# Reading a cytochrome c interface, swap by swap

## The target and its site

The target is a cytochrome c from Bacteroidota, possibly one domain of a longer protein. Cytochromes c are small heme proteins best known for carrying electrons.

Target sequence: MARGKEVYEMNCVVCHLGQGEGLEGVNPPLAGSDYLMKNPEKAARAIKFGQRGEIVVNGVTYNSYMAELGLYDDEIADVMNYIMNSWGNKADTLITEEWVAGIEKE

The site combines several kinds of surface. A helix offers Met10, Asn11, Val13 and Val14, and Leu17, Leu23 and Val26 in the following loops extend this mostly apolar area. A second loop runs from Tyr65 to Tyr72, with many backbone groups within reach. Beside Tyr72 sit two acids, Asp74 and Glu75.

The binder is a minibinder of 74 residues with two long helices.

Starting binder: HPLTKEEKREIRRKKRIALFAKIKGLVKAVMDLTLYVKKKGGDGAGIKFLKKVIVFLQRIIQKLNVIINKKVRQ

Modelled complex:
């Protein structure tokens, strides 16, 4: 959690903001995101390799580009745990570095 | 001797702090202004312009992140 928060503040907050709210039509929210909470593998893949193409978050379509952030697998795990357990989000599963390491590009 | 993973992470952190502080502050200010204008019932053209500025600044930050990561990983 503490390192995950730091990873978020250094790398993610510029787009998704301090409460994970994003900006409508530009950057999808992470707080209360059905996409994130139902598809953690897709979210981690987006962080690891970047995201392009159309996704739907809470009924809103986003077709924005997110470049890969160049994070290590342990940093990706830490930030995933932070975002999935912040702002009212609650995950049943702990994200591990090993799980992130197994995620492949599409 | 080659740098450890922790040393590479710290170099990357220092470069990001030094390089991104002003750009991140500007992005935050533009986002706050966008939300304020939207809350006051501002026109769609002004909001669209502000969103374009935000996307441009975010792209610059993303490109710098990639450059920093490539240099540190070498």
């Amino acid at each position: 959690m503490a390192r995950g928060k730091e990873v978020y503040e250094m790398n993610c907050v510029v787009c998704h903001l301090g409460q994970g709210e994003g900006l409508e039509g530009v950057n999808p929210p992470l707080a209360g995101s059905d996409y994130l909470m139902k598809n953690p593998e897709k979210a981690a893949r987006a962080i690891k390799f970047g995201q392009r193409g159309e996704i739907v978050v809470n009924g809103v379509t986003y077709n924005s580009y997110m470049a890969e952030l160049g994070l290590y697998d342990d940093e990706i795990a830490d930030v995933m745990n932070y975002i999935m357990n912040s702002w009212g989000n609650k995950a049943d599963t702990l994200i591990t570095e090993e799980w992130v390491a197994g995620i492949e590009k599409e | 001797h080659p740098l450890t993973k922790e040393e590479k992470r710290e170099i990357r952190r220092k470069k990001r702090i030094a390089l991104f502080a002003k750009i991140k502050g500007l992005v935050k200010a533009v986002m706050d202004l966008t939300l304020y204008v939207k809350k006051k019932g501002g026109d769609g053209a002004g909001i669209k312009f502000l969103k374009k500025v935000i996307v441009f600044l975010q792209r610059i930050i993303q490109k710098l992140n990639v450059i920093i990561n490539k240099k540190v990983r070498q």

In helix 1, Lys5, Arg9 and Arg12 face the target's acidic corner, while Val27 and Met31 lie over Val14 and Leu17. Helix 2 runs from Lys51, near the target's Leu23, to Asn69, near its Leu69. Arg73, in the tail, rests on Tyr72. Structures and outcomes alike are computed: the direction of each binding change is a prediction that no measurement has confirmed.

Each round tries one or two swaps on the best design so far, called the reference.

## Along both helices

The first round pairs K5R with Q58H. Together they are predicted to be tolerated, with no real change, and the reference stays. Lys5 packs on the target's Tyr72 and forms salt bridges with Asp74 and Glu97. Gln58, in helix 2, hydrogen-bonds to the backbone of Val14 and to Asn27, and packs on Cys15. The model doesn't place either new side chain reliably, so the contacts can't explain the result. K5R does at least keep the positive charge.

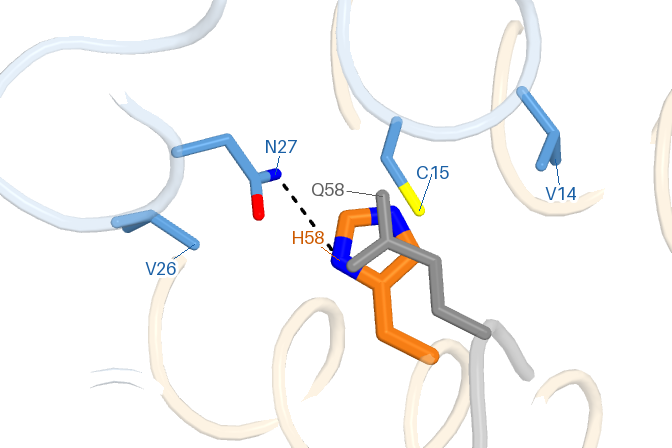
Q58H in helix 2, with the old side chain in gray, the new one in orange and the target's Val14, Cys15, Val26 and Asn27 in blue. The close-ups each come from a single predicted structure, whose polar contacts are dashed; the text counts only contacts that most of the models share.

Next comes R16I, in helix 1. The score puts it level with the reference, which is kept. Arg16 packs on the target's Met10, and Ile16 has no reliable modelled position. One plausible reading is that an apolar side chain can stand in for arginine beside a methionine.

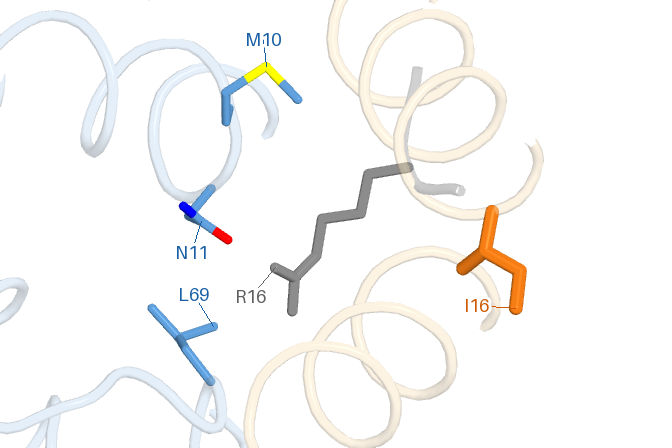
R16I, laid onto the earlier design's pose, near the target's Met10, Asn11 and Leu69.

The third round makes the swap Q62T in helix 2. It too is computed to be neutral, and is not carried forward. Gln62 hydrogen-bonds to the backbone of the target's Ala67 and packs on that residue. Thr62 is shorter but still polar; its contacts can't be read with confidence, so why the loss of glutamine costs so little stays open.

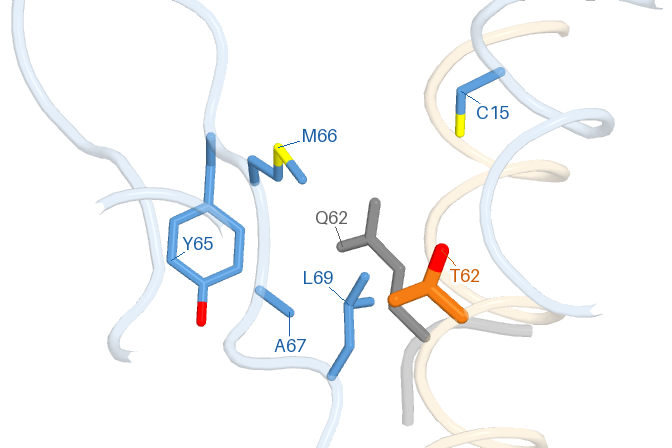
Q62T beside the target's Cys15, Tyr65, Met66, Ala67 and Leu69.

V55A follows, also in helix 2. It is predicted to be tolerated, and the reference is again unchanged. Val55 makes only marginal contact with the target's Val26, so trimming it to alanine probably gives up little.

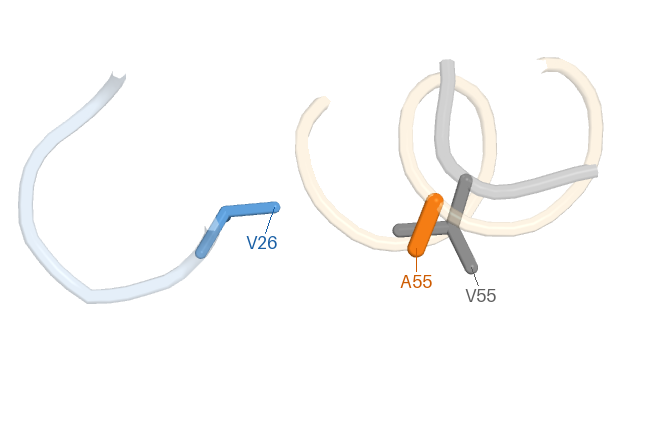
V55A and the target's Val26.

## The tail beside Tyr72

The next swap is R73Y, in the binder's C-terminal tail. It is predicted to stabilize the complex, and Tyr73 enters the reference. Arg73 and Tyr73 both pack on the target's Tyr72, and an aromatic side chain is probably the better partner for another aromatic ring. Elsewhere, Phe20, Val30 and Met31 gain packing on the target's Met10, Val14 and Val13, while Lys5 loses its salt bridge with Asp74 and Arg9 its contacts with Glu75.

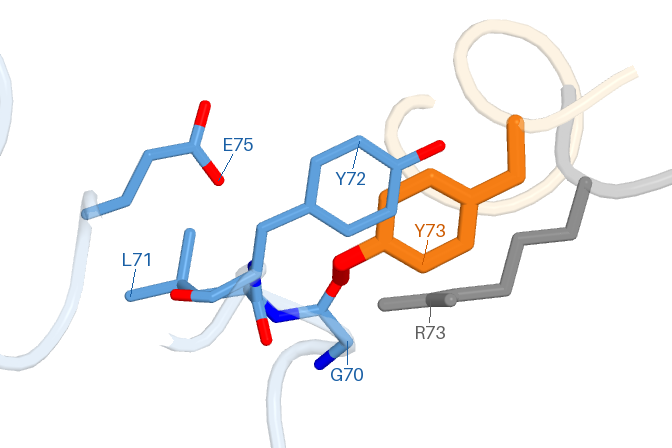
R73Y with the target's Gly70, Leu71, Tyr72 and Glu75.

## Position 13 and the surface around Asn11

This round combines R13E in helix 1 with N65L in helix 2. The pair is superior by the score, and both swaps are carried forward. Arg13 has a salt bridge with the target's Glu6; Glu13 instead sits near that acid with the same charge, which looks unfavorable on its own. Asn65 makes only slight contact with the target, whereas Leu65 packs on Asn11. The added apolar contact may help, but the round can't divide the credit. The binder's own Glu6 also gains a salt bridge with the target's Arg3.

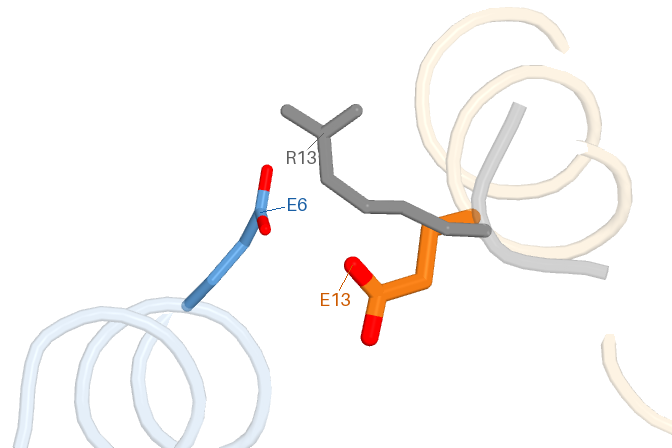
R13E and the target's Glu6.

V27A and L65E are then tried together. They are predicted to be severely damaging, and neither is kept. In the reference, Val27 packs on the target's Val14 and Leu65 on Asn11. Neither replacement has a dependable modelled position. The pair removes apolar bulk at one point and puts a charge at another, a likely reason for the large loss, though the two effects can't be separated.

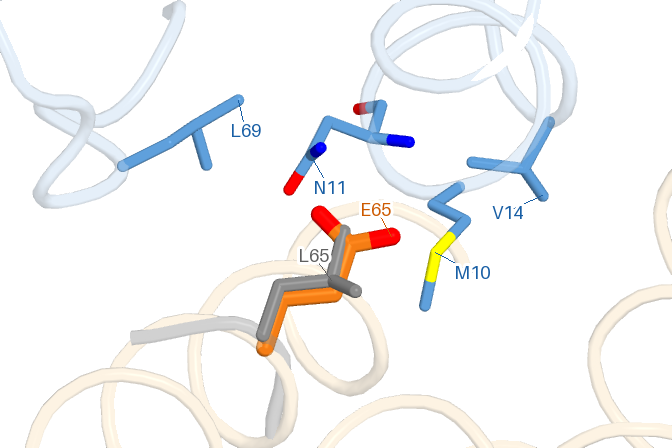
L65E near the target's Met10, Asn11, Val14 and Leu69.

Position 65 is then changed alone, with L65Y. This swap is inferior by the score, so Leu65 stays. Tyr65 actually appears to gain contacts: it packs on the target's Asn11, Val14 and Leu69 and hydrogen-bonds to the backbone of Met10. Meanwhile Met31 and Lys38 lose their packing on Leu17. Perhaps the bulkier side chain disturbs its surroundings, but the contacts don't settle the matter.

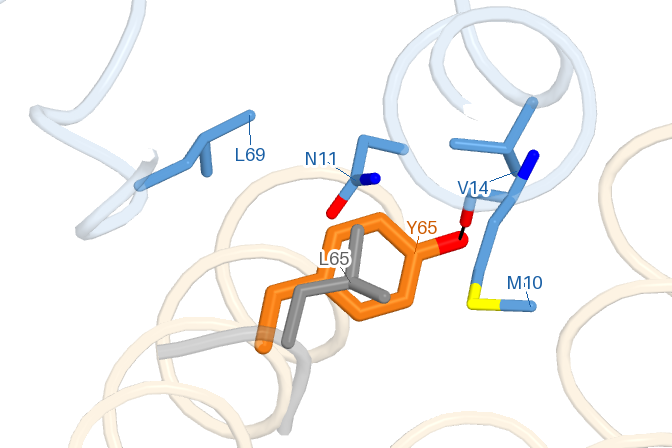
L65Y with the target's Met10, Asn11, Val14 and Leu69.

## The acidic corner

R12H moves attention to helix 1, opposite Tyr72. It is predicted to be advantageous, and His12 joins the reference. Arg12 packs on the target's Tyr72 and forms salt bridges with Asp74 and Glu75. His12 gives up those salt bridges, but still packs on Tyr72 and adds a hydrogen bond to it. An aromatic, polar side chain plausibly suits tyrosine well, and Arg9 now supplies a salt bridge to Glu75.

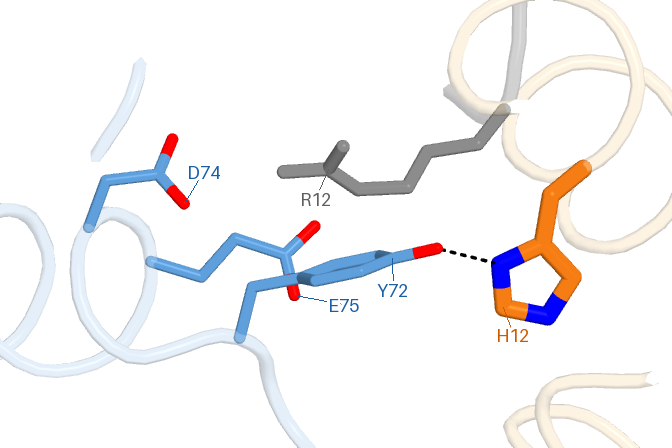
R12H at the target's Tyr72, Asp74 and Glu75.

R9A and E13D come next, as a pair. Together they are predicted to destabilize the complex strongly, and the reference doesn't change. Arg9 packs on the target's Tyr72 and pairs with Asp74 and Glu75; Ala9 keeps no steady contact with the target. Glu13 has a salt bridge with Arg3, while Asp13 hardly reaches it. Losing a positive charge beside two acids is a likely contributor, but the pairing leaves the share of each swap unproven.

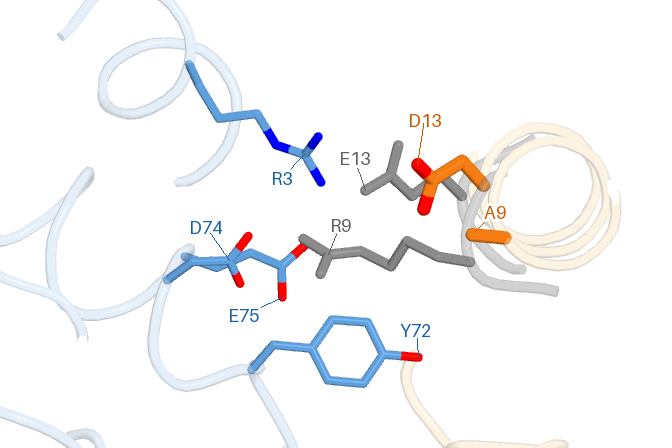
R9A and E13D with the target's Arg3, Tyr72, Asp74 and Glu75.

## Asn11 again, and the helix beside it

L65Y is tried once more, now with His12 in place. It is again computed to be unfavorable, and Leu65 remains. The picture repeats: Tyr65 gains the hydrogen bond to the backbone of Met10 and wider packing, while Met31 loses its contact with the target's Leu17. More contacts at one residue evidently don't guarantee a better predicted complex.

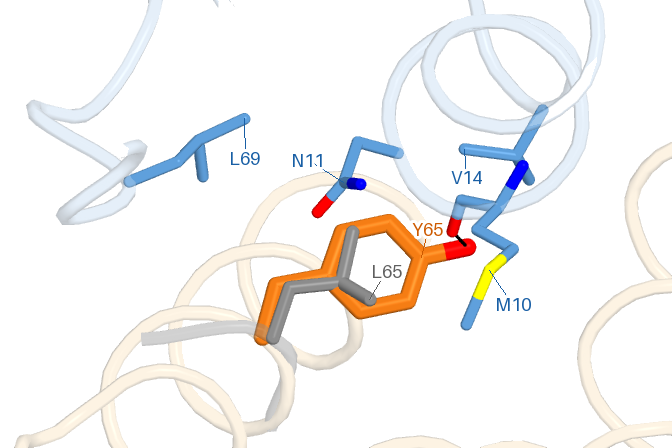
L65Y, in the design carrying His12, near the target's Met10, Asn11, Val14 and Leu69.

The following round joins E13D to V27Y, both in helix 1. The pair is predicted to stabilize the complex, and both swaps enter the reference. Asp13 no longer has the salt bridge with the target's Arg3 and stays near Glu75, a like charge. Val27 packs only on Val14, but Tyr27 packs on Met10, Val13 and Val14 and hydrogen-bonds to the backbone of Glu9, Met10 and Asn11. Tyrosine's size and its polar hydroxyl make it the likelier source of the gain, though no round tests it alone.

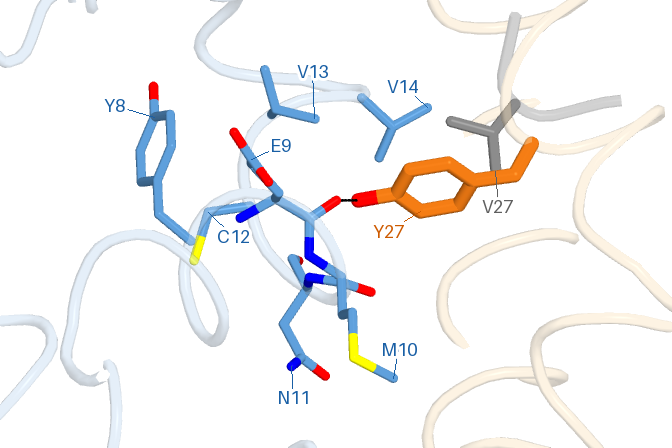
V27Y with the target's Tyr8, Glu9, Met10, Asn11, Cys12, Val13 and Val14.

## Position 12 revisited

H12R, which restores the original arginine, is now paired with K70A. The pair is predicted to be highly damaging, and His12 stays. Arg12 regains salt bridges with the target's Asp74 and Glu75, but Arg9 loses its contacts with Tyr72 and Glu75, and Arg16 its packing on Tyr72. Neither Lys70 nor Ala70 holds a steady contact. Crowding among positive side chains may be part of the cost.

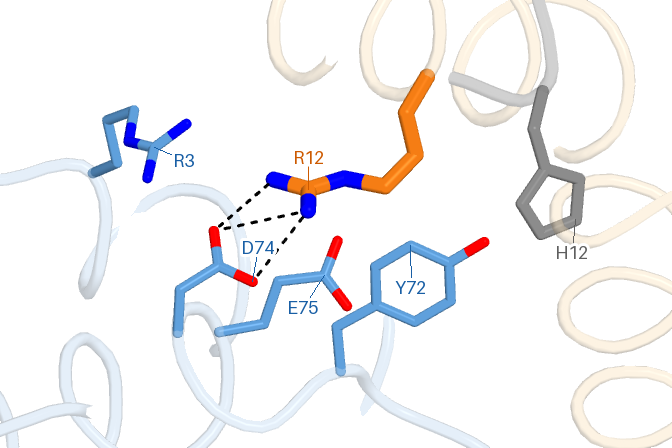
H12R, made alongside K70A, with the target's Arg3, Tyr72, Asp74 and Glu75.

H12R returns with I61V in helix 2. This combination falls far below the reference by the score and is dropped. Ile61 and Val61 both pack on the target's Val14, so the visible change is again at the acidic corner, where Arg12 forms its salt bridges and Arg9 and Arg16 lose their contacts with Tyr72.

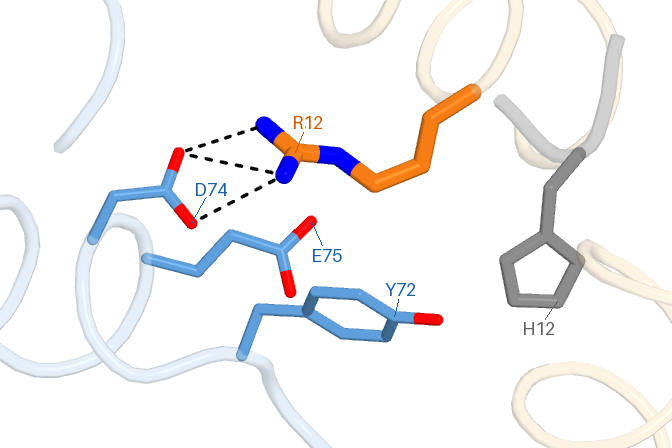
H12R, made alongside I61V, with the target's Tyr72, Asp74 and Glu75.

A further round sets H12R beside M31I. The outcome is once more predicted to be strongly destabilizing, and neither swap is kept. Met31 and Ile31 both pack on the target's Val13 and Val14, while the same exchange of contacts recurs around Arg12. The shared swap is the likeliest cause of all three losses, although each came with a partner.

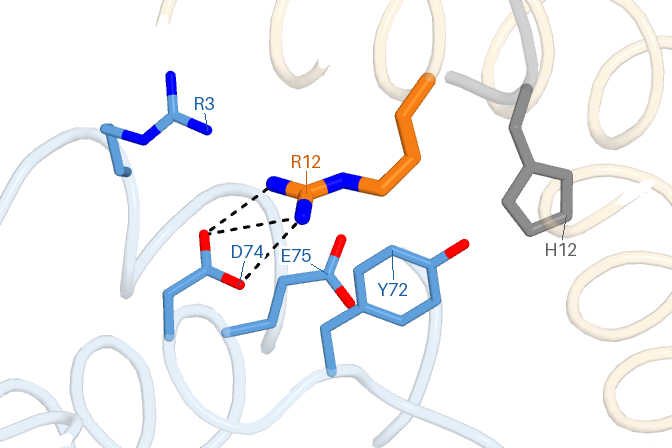
H12R, made alongside M31I, with the target's Arg3, Tyr72, Asp74 and Glu75.

## Arg16 and the far end of helix 1

R16Q changes a residue whose role has shifted since the starting design. It is predicted to be damaging, and Arg16 stays. Arg16 now packs on the target's Tyr72 and forms a salt bridge with Glu75. Gln16 packs on Met10 instead, and His12 loses its hydrogen bond to Tyr72. Glutamine has no charge to offer Glu75, which probably accounts for some of the loss.

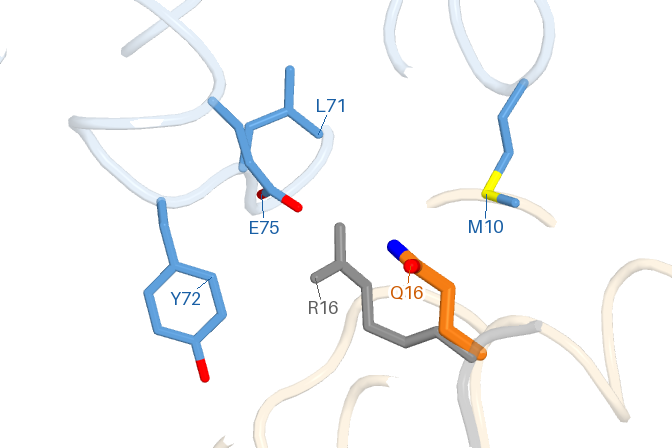
R16Q near the target's Met10, Leu71, Tyr72 and Glu75.

K38E lies near the far end of helix 1. By the score it matches the reference, which is left as it is. Both side chains pack on the target's Leu17, Glu21 and Leu23. Glu38 loses the hydrogen bonds to the backbone of Glu21 and Gly22 and places a like charge near Glu21. That would suggest some harm, so the contacts don't explain the neutral result; the retained packing may matter more.

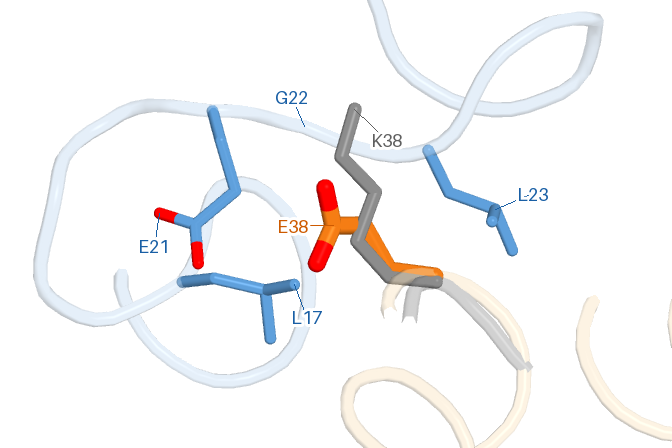
K38E with the target's Leu17, Glu21, Gly22 and Leu23.

## The best design, and what this target wants

The overall best is the reference from the round that added Asp13 and Tyr27. It also carries His12, Leu65 and Tyr73, and is predicted to be far better than the starting design.

Final binder: HPLTKEEKREIHDKKRIALFAKIKGLYKAVMDLTLYVKKKGGDGAGIKFLKKVIVFLQRIIQKLLVIINKKVYQ

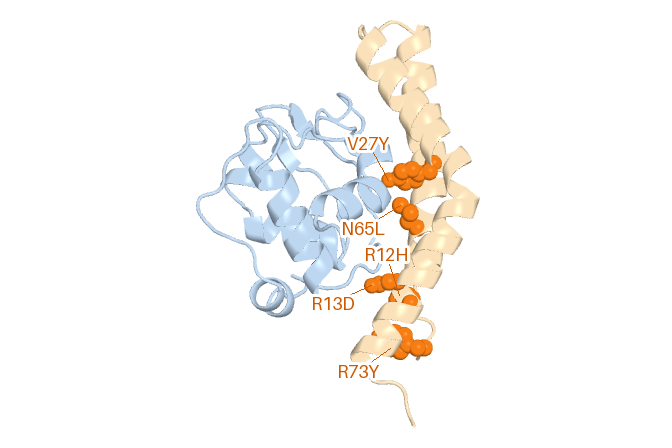
The whole final complex, with the target in pale blue, the binder in pale orange and the side chains that differ from the start as orange spheres.

At the acidic corner, the predictions favor a division of labor. Position 12 wants histidine on Tyr72: the change from arginine helps when made alone, and every round that restores arginine loses heavily. Position 9 probably needs its arginine for Asp74 and Glu75, since its removal was part of a large loss; the accompanying E13D later appeared in a winning pair. Position 16 depends on context: isoleucine is tolerated in the starting design, but once Arg16 reaches Tyr72 and Glu75, glutamine is inferior. In the tail, tyrosine at position 73 is favored over arginine.

Over the apolar helix, position 27 appears to want a large side chain that is also able to hydrogen-bond to the backbone, as tyrosine does, though its gain came alongside E13D. Position 65 favors leucine: tyrosine loses twice on its own, and glutamate was part of a heavy loss. Position 13 is less clear, because its changes always came with others.

What to avoid, then, is crowding the acidic corner with another arginine at position 12, giving up the positive charge at 9 or 16 in the final setting, and assuming that extra contacts mean stronger binding. Positions 38 and 55 look more forgiving, each on the evidence of a single neutral swap. All of this is what the predictions favor; whether any of these designs really binds remains unknown.